Student: The target is the TIGR02444 family protein from Aurantiacibacter atlanticus.

Target sequence: MATSCITLQDSFGFDVNILLLCFWMAESRRSALEAKDIQALALGAGDANDRLVRPLRRIRRWFKDWEQGAISAKLEASAYQALKVAELQAERVSQSCLVAGLTTDRLHRALTTETAARSSLQNYREVMEASERSEVELNDLIAKVLF

Starting minibinder: SKEEVKKILKELLEKIEKGEMTPEEAVKDFFEQIKGLSPEEEDKAGFQMMRAKMKYGPDEAPEQVLELLENN

Every structure and outcome here is computed, with nothing measured experimentally.

What happens when the binder takes I34D and L68V?

Tutor: Predicted affinity is far lower, and no reliable complex emerges. Binder Ile34 rests against target Trp24, while Leu68 has no lasting target contact. A charged aspartate probably suits that aromatic surface poorly, though either mutation could be responsible.

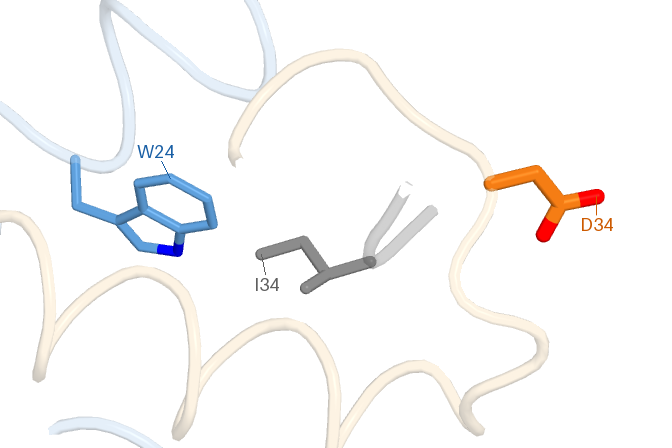
I34D beside target Trp24, with the old side chain gray, the new one orange and target residues blue. Each close-up shows one of several predicted models, with close polar atoms joined by dashes; only those that persist from model to model count as bonds in the text.

Student: What about D43K with M50E?

Tutor: This variant ranks far lower, with its placement uncertain. Binder Asp43 hydrogen-bonds to target Trp24 and forms a salt bridge with Arg29, while Met50 lies against target Phe23, Trp24, Glu27 and Val145. Lysine might repel Arg29, and glutamate would bring charge to a largely hydrophobic patch.

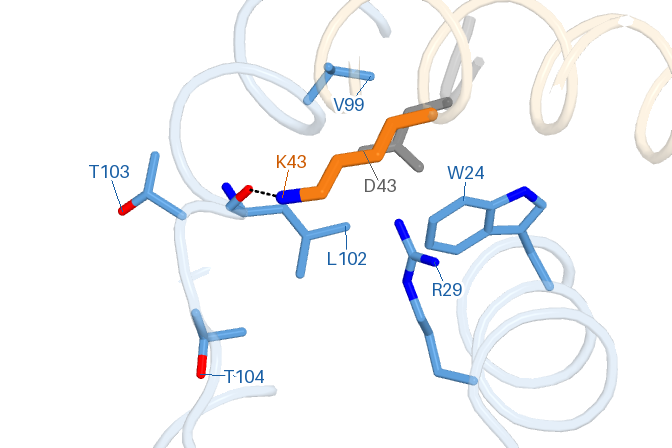
D43K with target Trp24, Arg29 and Val99.

Student: And D43M alone?

Tutor: It is predicted to be harmful. Methionine touches target Trp24 and Val99 but gives up aspartate's polar bonds. The binder shifts, and although its Glu42 picks up target Arg29, its links from Arg51 to target Glu91 and from Asn72 to target Arg92 break.

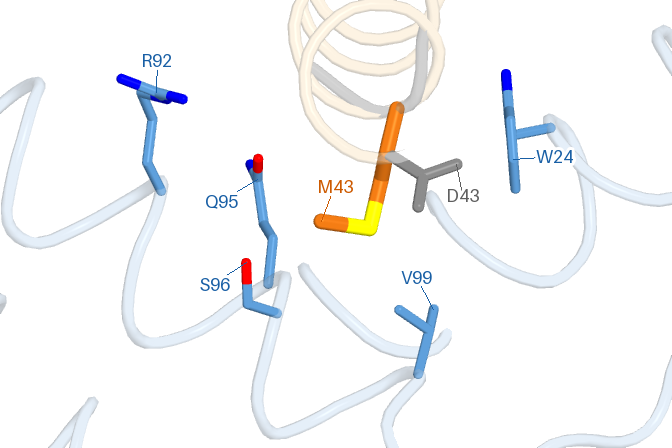
D43M with target Trp24, Gln95 and Val99.

Student: How do I34Q and L68Y fare together?

Tutor: They rank far lower and yield no dependable binding mode. Again a polar residue replaces the isoleucine against target Trp24, but again position 68 changes too, so the cause stays unresolved.

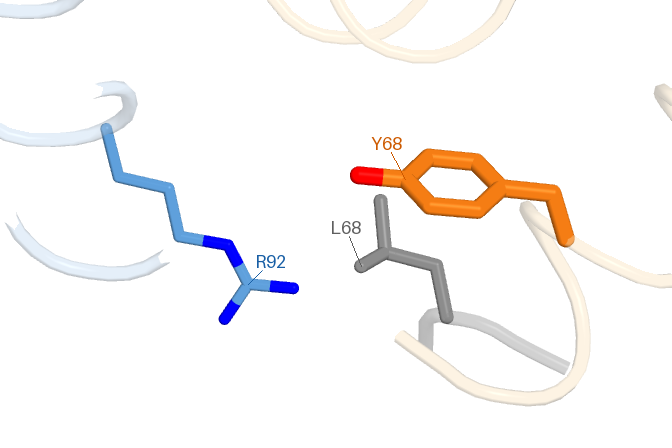
L68Y near target Arg92.

Student: What does R51N do?

Tutor: Predicted affinity is higher, and this becomes the baseline. Binder Arg51 hydrogen-bonds to target Asn17, pairs with Glu91 and touches Leu20. Asparagine keeps only the Leu20 contact, and binder Asn72 also loses its bond to target Arg92. The contacts don't explain the gain, but arginine's salt bridge looks dispensable.

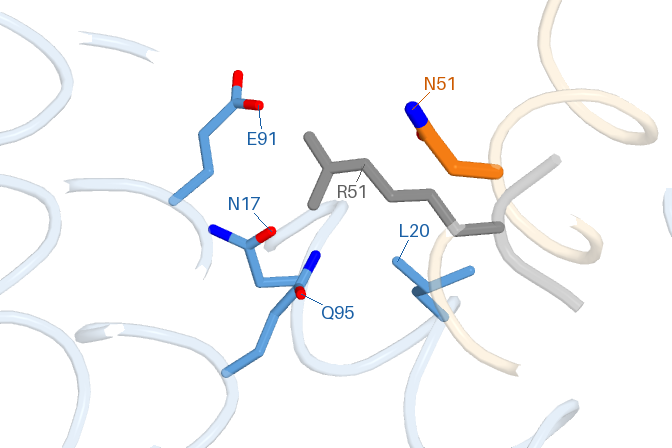
R51N with target Asn17, Leu20 and Glu91.

Student: What if that baseline takes D43A?

Tutor: It ranks far lower. Aspartate's hydrogen bond to target Trp24 and salt bridge with Arg29 vanish, and alanine only grazes Trp24. This design seems to depend on those polar bonds.

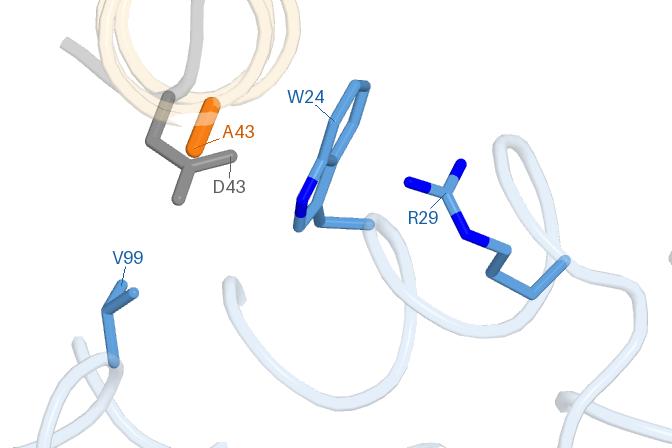
D43A with target Trp24, Arg29 and Val99.

Student: How about N71T and N72D, at the binder's tail?

Tutor: The pair is predicted to be harmful. Both asparagines hydrogen-bond to target Gln81, Asn71 through backbone, and Asn72 also touches target Leu88. Thr71 makes no persistent contact, while Asp72 pairs with target Arg92, which binder Leu68 now touches too. The new salt bridge apparently doesn't repay the losses.

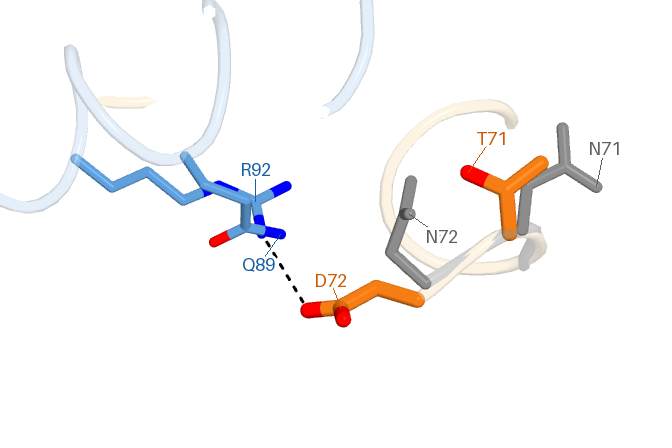
N72D and N71T, with target Gln89 and Arg92.

Student: What comes of G46F?

Tutor: Predicted affinity is far lower, and the binder finds no convincing position. Its Gly46, in helix 3, just brushes target Trp24. Having no side chain probably lets the helix approach closely, leaving no room for a phenyl ring.

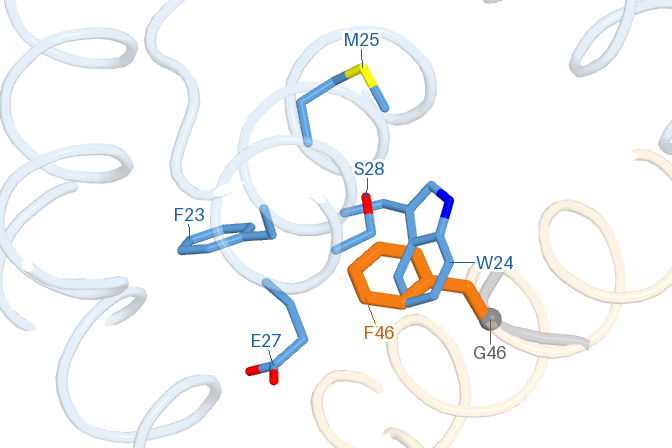
G46F with target Phe23, Trp24 and Glu27.

Student: And K44E combined with N51E?

Tutor: This variant ranks higher and is the new baseline. Binder Lys44 sits close to the like-charged target Arg92, whereas Glu44 forms a salt bridge with it, and binder Glu40 gains a backbone hydrogen bond there. Glu51 still touches target Leu20, though it lies near the negative Glu91. Relieving repulsion at Arg92 is a plausible reason, but neither mutation is tested alone.

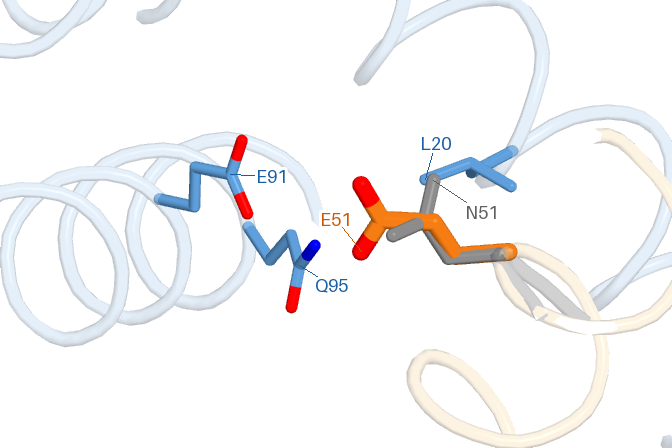
N51E with target Leu20, Glu91 and Gln95.

Student: What is the effect of F47T with L68V?

Tutor: They are predicted to be very harmful. Binder Phe47 nestles among target Leu20, Leu21, Trp24, Gln95 and Val99. Threonine hydrogen-bonds to Trp24 and reaches Gln95, but loses the leucines and valine. Val68 keeps Leu68's contact with target Leu88 and adds Val85, so the underfilled hydrophobic site is the likelier cause.

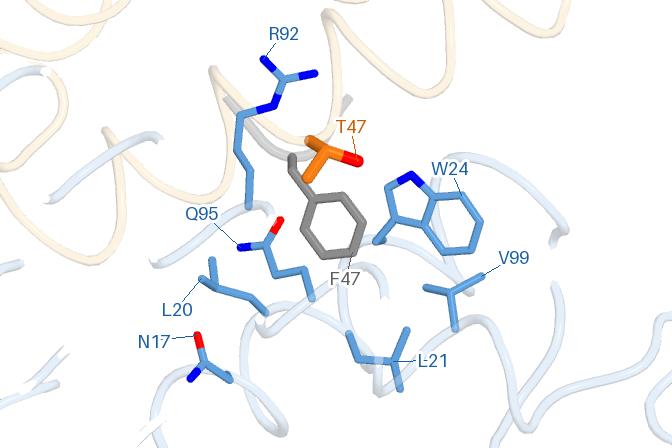
F47T with target Leu20, Leu21, Trp24, Gln95 and Val99.

Student: How does E51G with L68N compare?

Tutor: Predicted affinity is lower. Glycine removes the like charge near target Glu91 but hardly reaches Leu20, and Asn68 lets go of target Leu88. Binder Met50 gains Leu20, while Met54 loses target Leu141. Thinner packing could explain it, as could glycine destabilizing the helix.

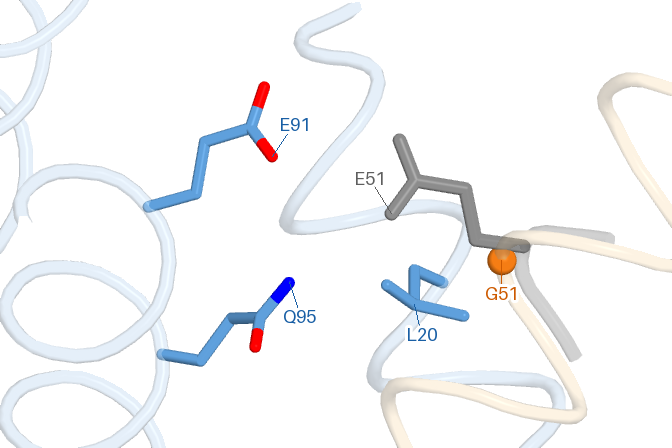
E51G with target Leu20, Glu91 and Gln95.

Student: What about G46F together with L68Y?

Tutor: The variant ranks far lower, with no trustworthy docking arrangement. G46F alone did the same to an earlier baseline, so crowding at target Trp24 may be enough. That reveals little about tyrosine replacing the leucine against target Leu88.

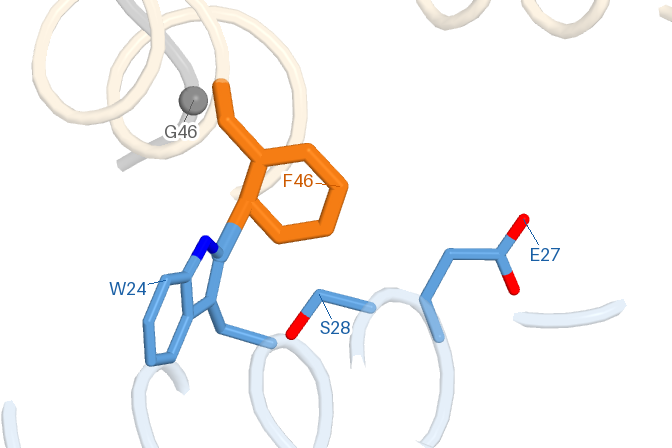
G46F with target Trp24, Glu27 and Ser28.

Student: And D43A on the present baseline?

Tutor: Here it is predicted to be harmless, ranking about level, so the baseline stays. Binder Asp43 now only hydrogen-bonds to target Trp24, without the Arg29 bridge, so there may be less to lose. Alanine contacts Trp24 and Val99, while binder Glu42 pairs with Arg29 and Glu51 replaces Glu44 as the partner of target Arg92. A mutation's cost can depend on its background.

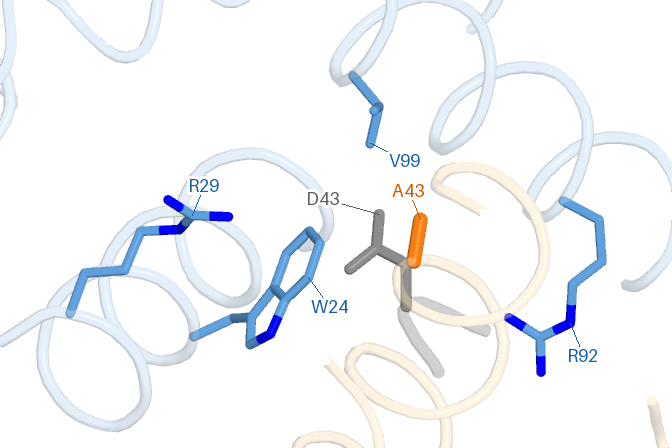
D43A with target Trp24, Arg29, Arg92 and Val99.

Student: What if D43A comes with M50V?

Tutor: The combination is predicted to be helpful and becomes the baseline. Ala43 trades the hydrogen bond for packing against target Trp24. Val50 keeps methionine's contacts with target Phe23 and Trp24, swapping Glu27 for Leu20, and binder Phe31 and Lys35 gain contacts with target Ser28. Since D43A alone is neutral, valine probably supplies the gain, at least alongside Ala43, perhaps by fitting the hydrophobic patch more snugly.

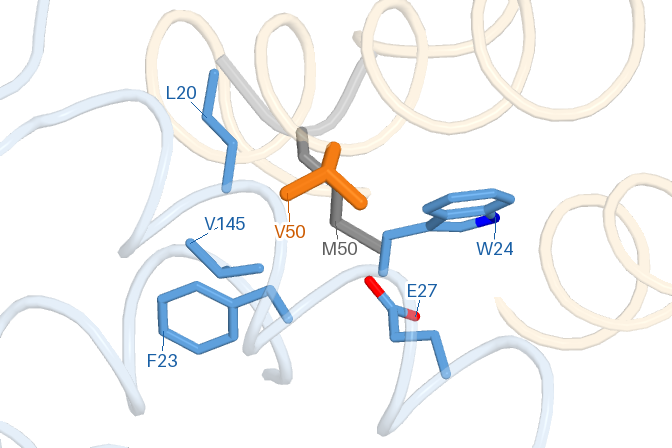
M50V with target Leu20, Phe23, Trp24 and Glu27.

Student: What does G57A do?

Tutor: Predicted affinity is far lower, and no well-defined complex forms. Binder Gly57 sits in a loop and only skims target Lys144, so contacts explain little. The loop may need a backbone shape that glycine adopts more easily than alanine.

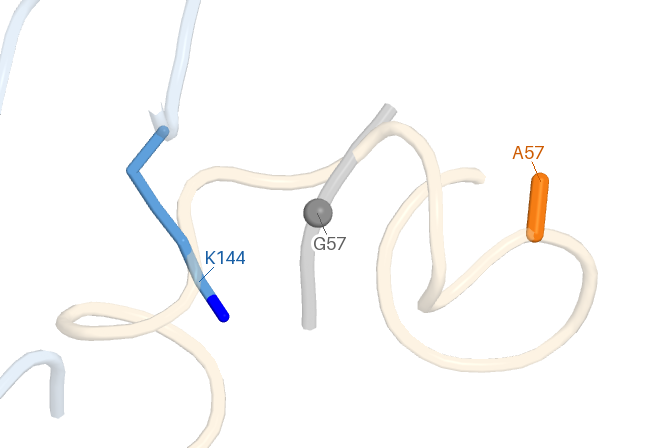
G57A near target Lys144.

Student: How about F31L and F47W?

Tutor: Together they rank far lower. Binder Phe31 touches target Trp24, Glu27 and Ser28, whereas leucine retains only Glu27. Trp47 adds target Asn17 and Leu98 to phenylalanine's contacts but loses Trp24. Binder Lys53 and Pro58 also stop packing against target Val145 and Phe147. Both mutations withdraw from Trp24, and either could be costly.

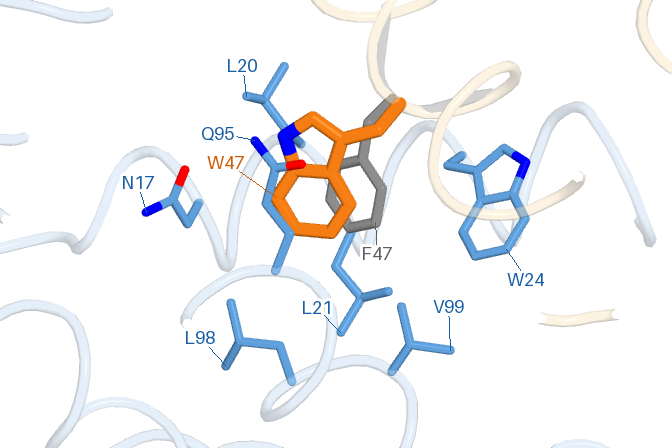
F47W with target Asn17, Leu20, Leu21, Trp24 and Leu98.

Student: And A43I with G46M?

Tutor: They are predicted to be very harmful, leaving the binder's placement in doubt. Both enlarge small binder residues facing target Trp24. Crowding at position 46 would agree with the G46F result, though isoleucine may contribute.

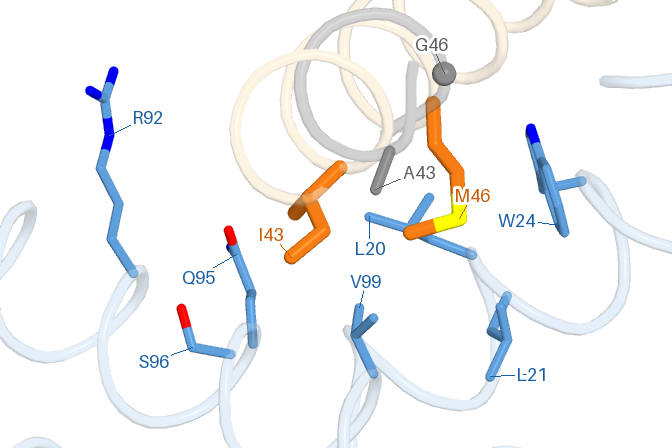
A43I and G46M with target Trp24, Gln95 and Val99.

Student: Which design is best overall?

Tutor: The one carrying D43A, K44E, M50V and R51E, the last reached by way of asparagine. It ranks far higher than the start, and its interface is predicted with confidence.

Final sequence: SKEEVKKILKELLEKIEKGEMTPEEAVKDFFEQIKGLSPEEEAEAGFQMVEAKMKYGPDEAPEQVLELLENN

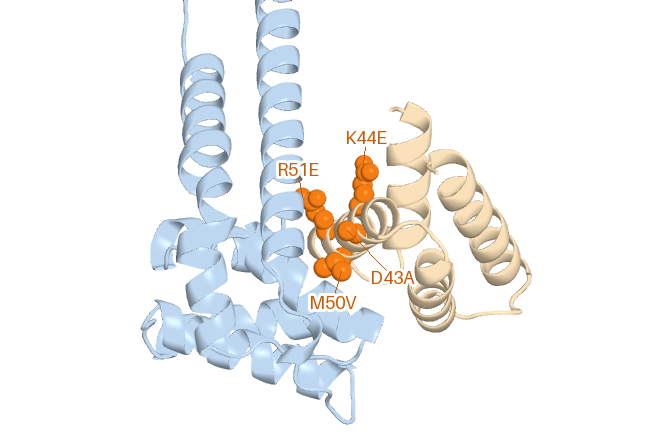
The final complex, with the target pale blue, the binder pale orange and side chains that differ from the start as orange spheres.

Student: What does this target want from a binder?

Tutor: The predictions favor a hydrophobic face, mainly on binder helix 3, covering target Leu20, Leu21, Phe23 and Trp24. They favor phenylalanine at binder position 47 and a compact valine at 50, with Phe31 also against Trp24. Binder Met54, never varied, extends that face to target Leu141 and Val145.

Around the edge, they favor acidic binder residues near the target's arginines, with Glu42 by Arg29 and Glu44 by Arg92. Position 51 keeps a side chain against target Leu20 but needs no positive charge. Alanine suits position 43 in the later designs, while aspartate is preferred where it bridges to Arg29.

The predictions argue against bulk at binder position 46 and against replacing Gly57. With less certainty, because those mutations come in pairs, they also discourage polar residues at 34, charge at 50, and replacing Phe31 or Phe47.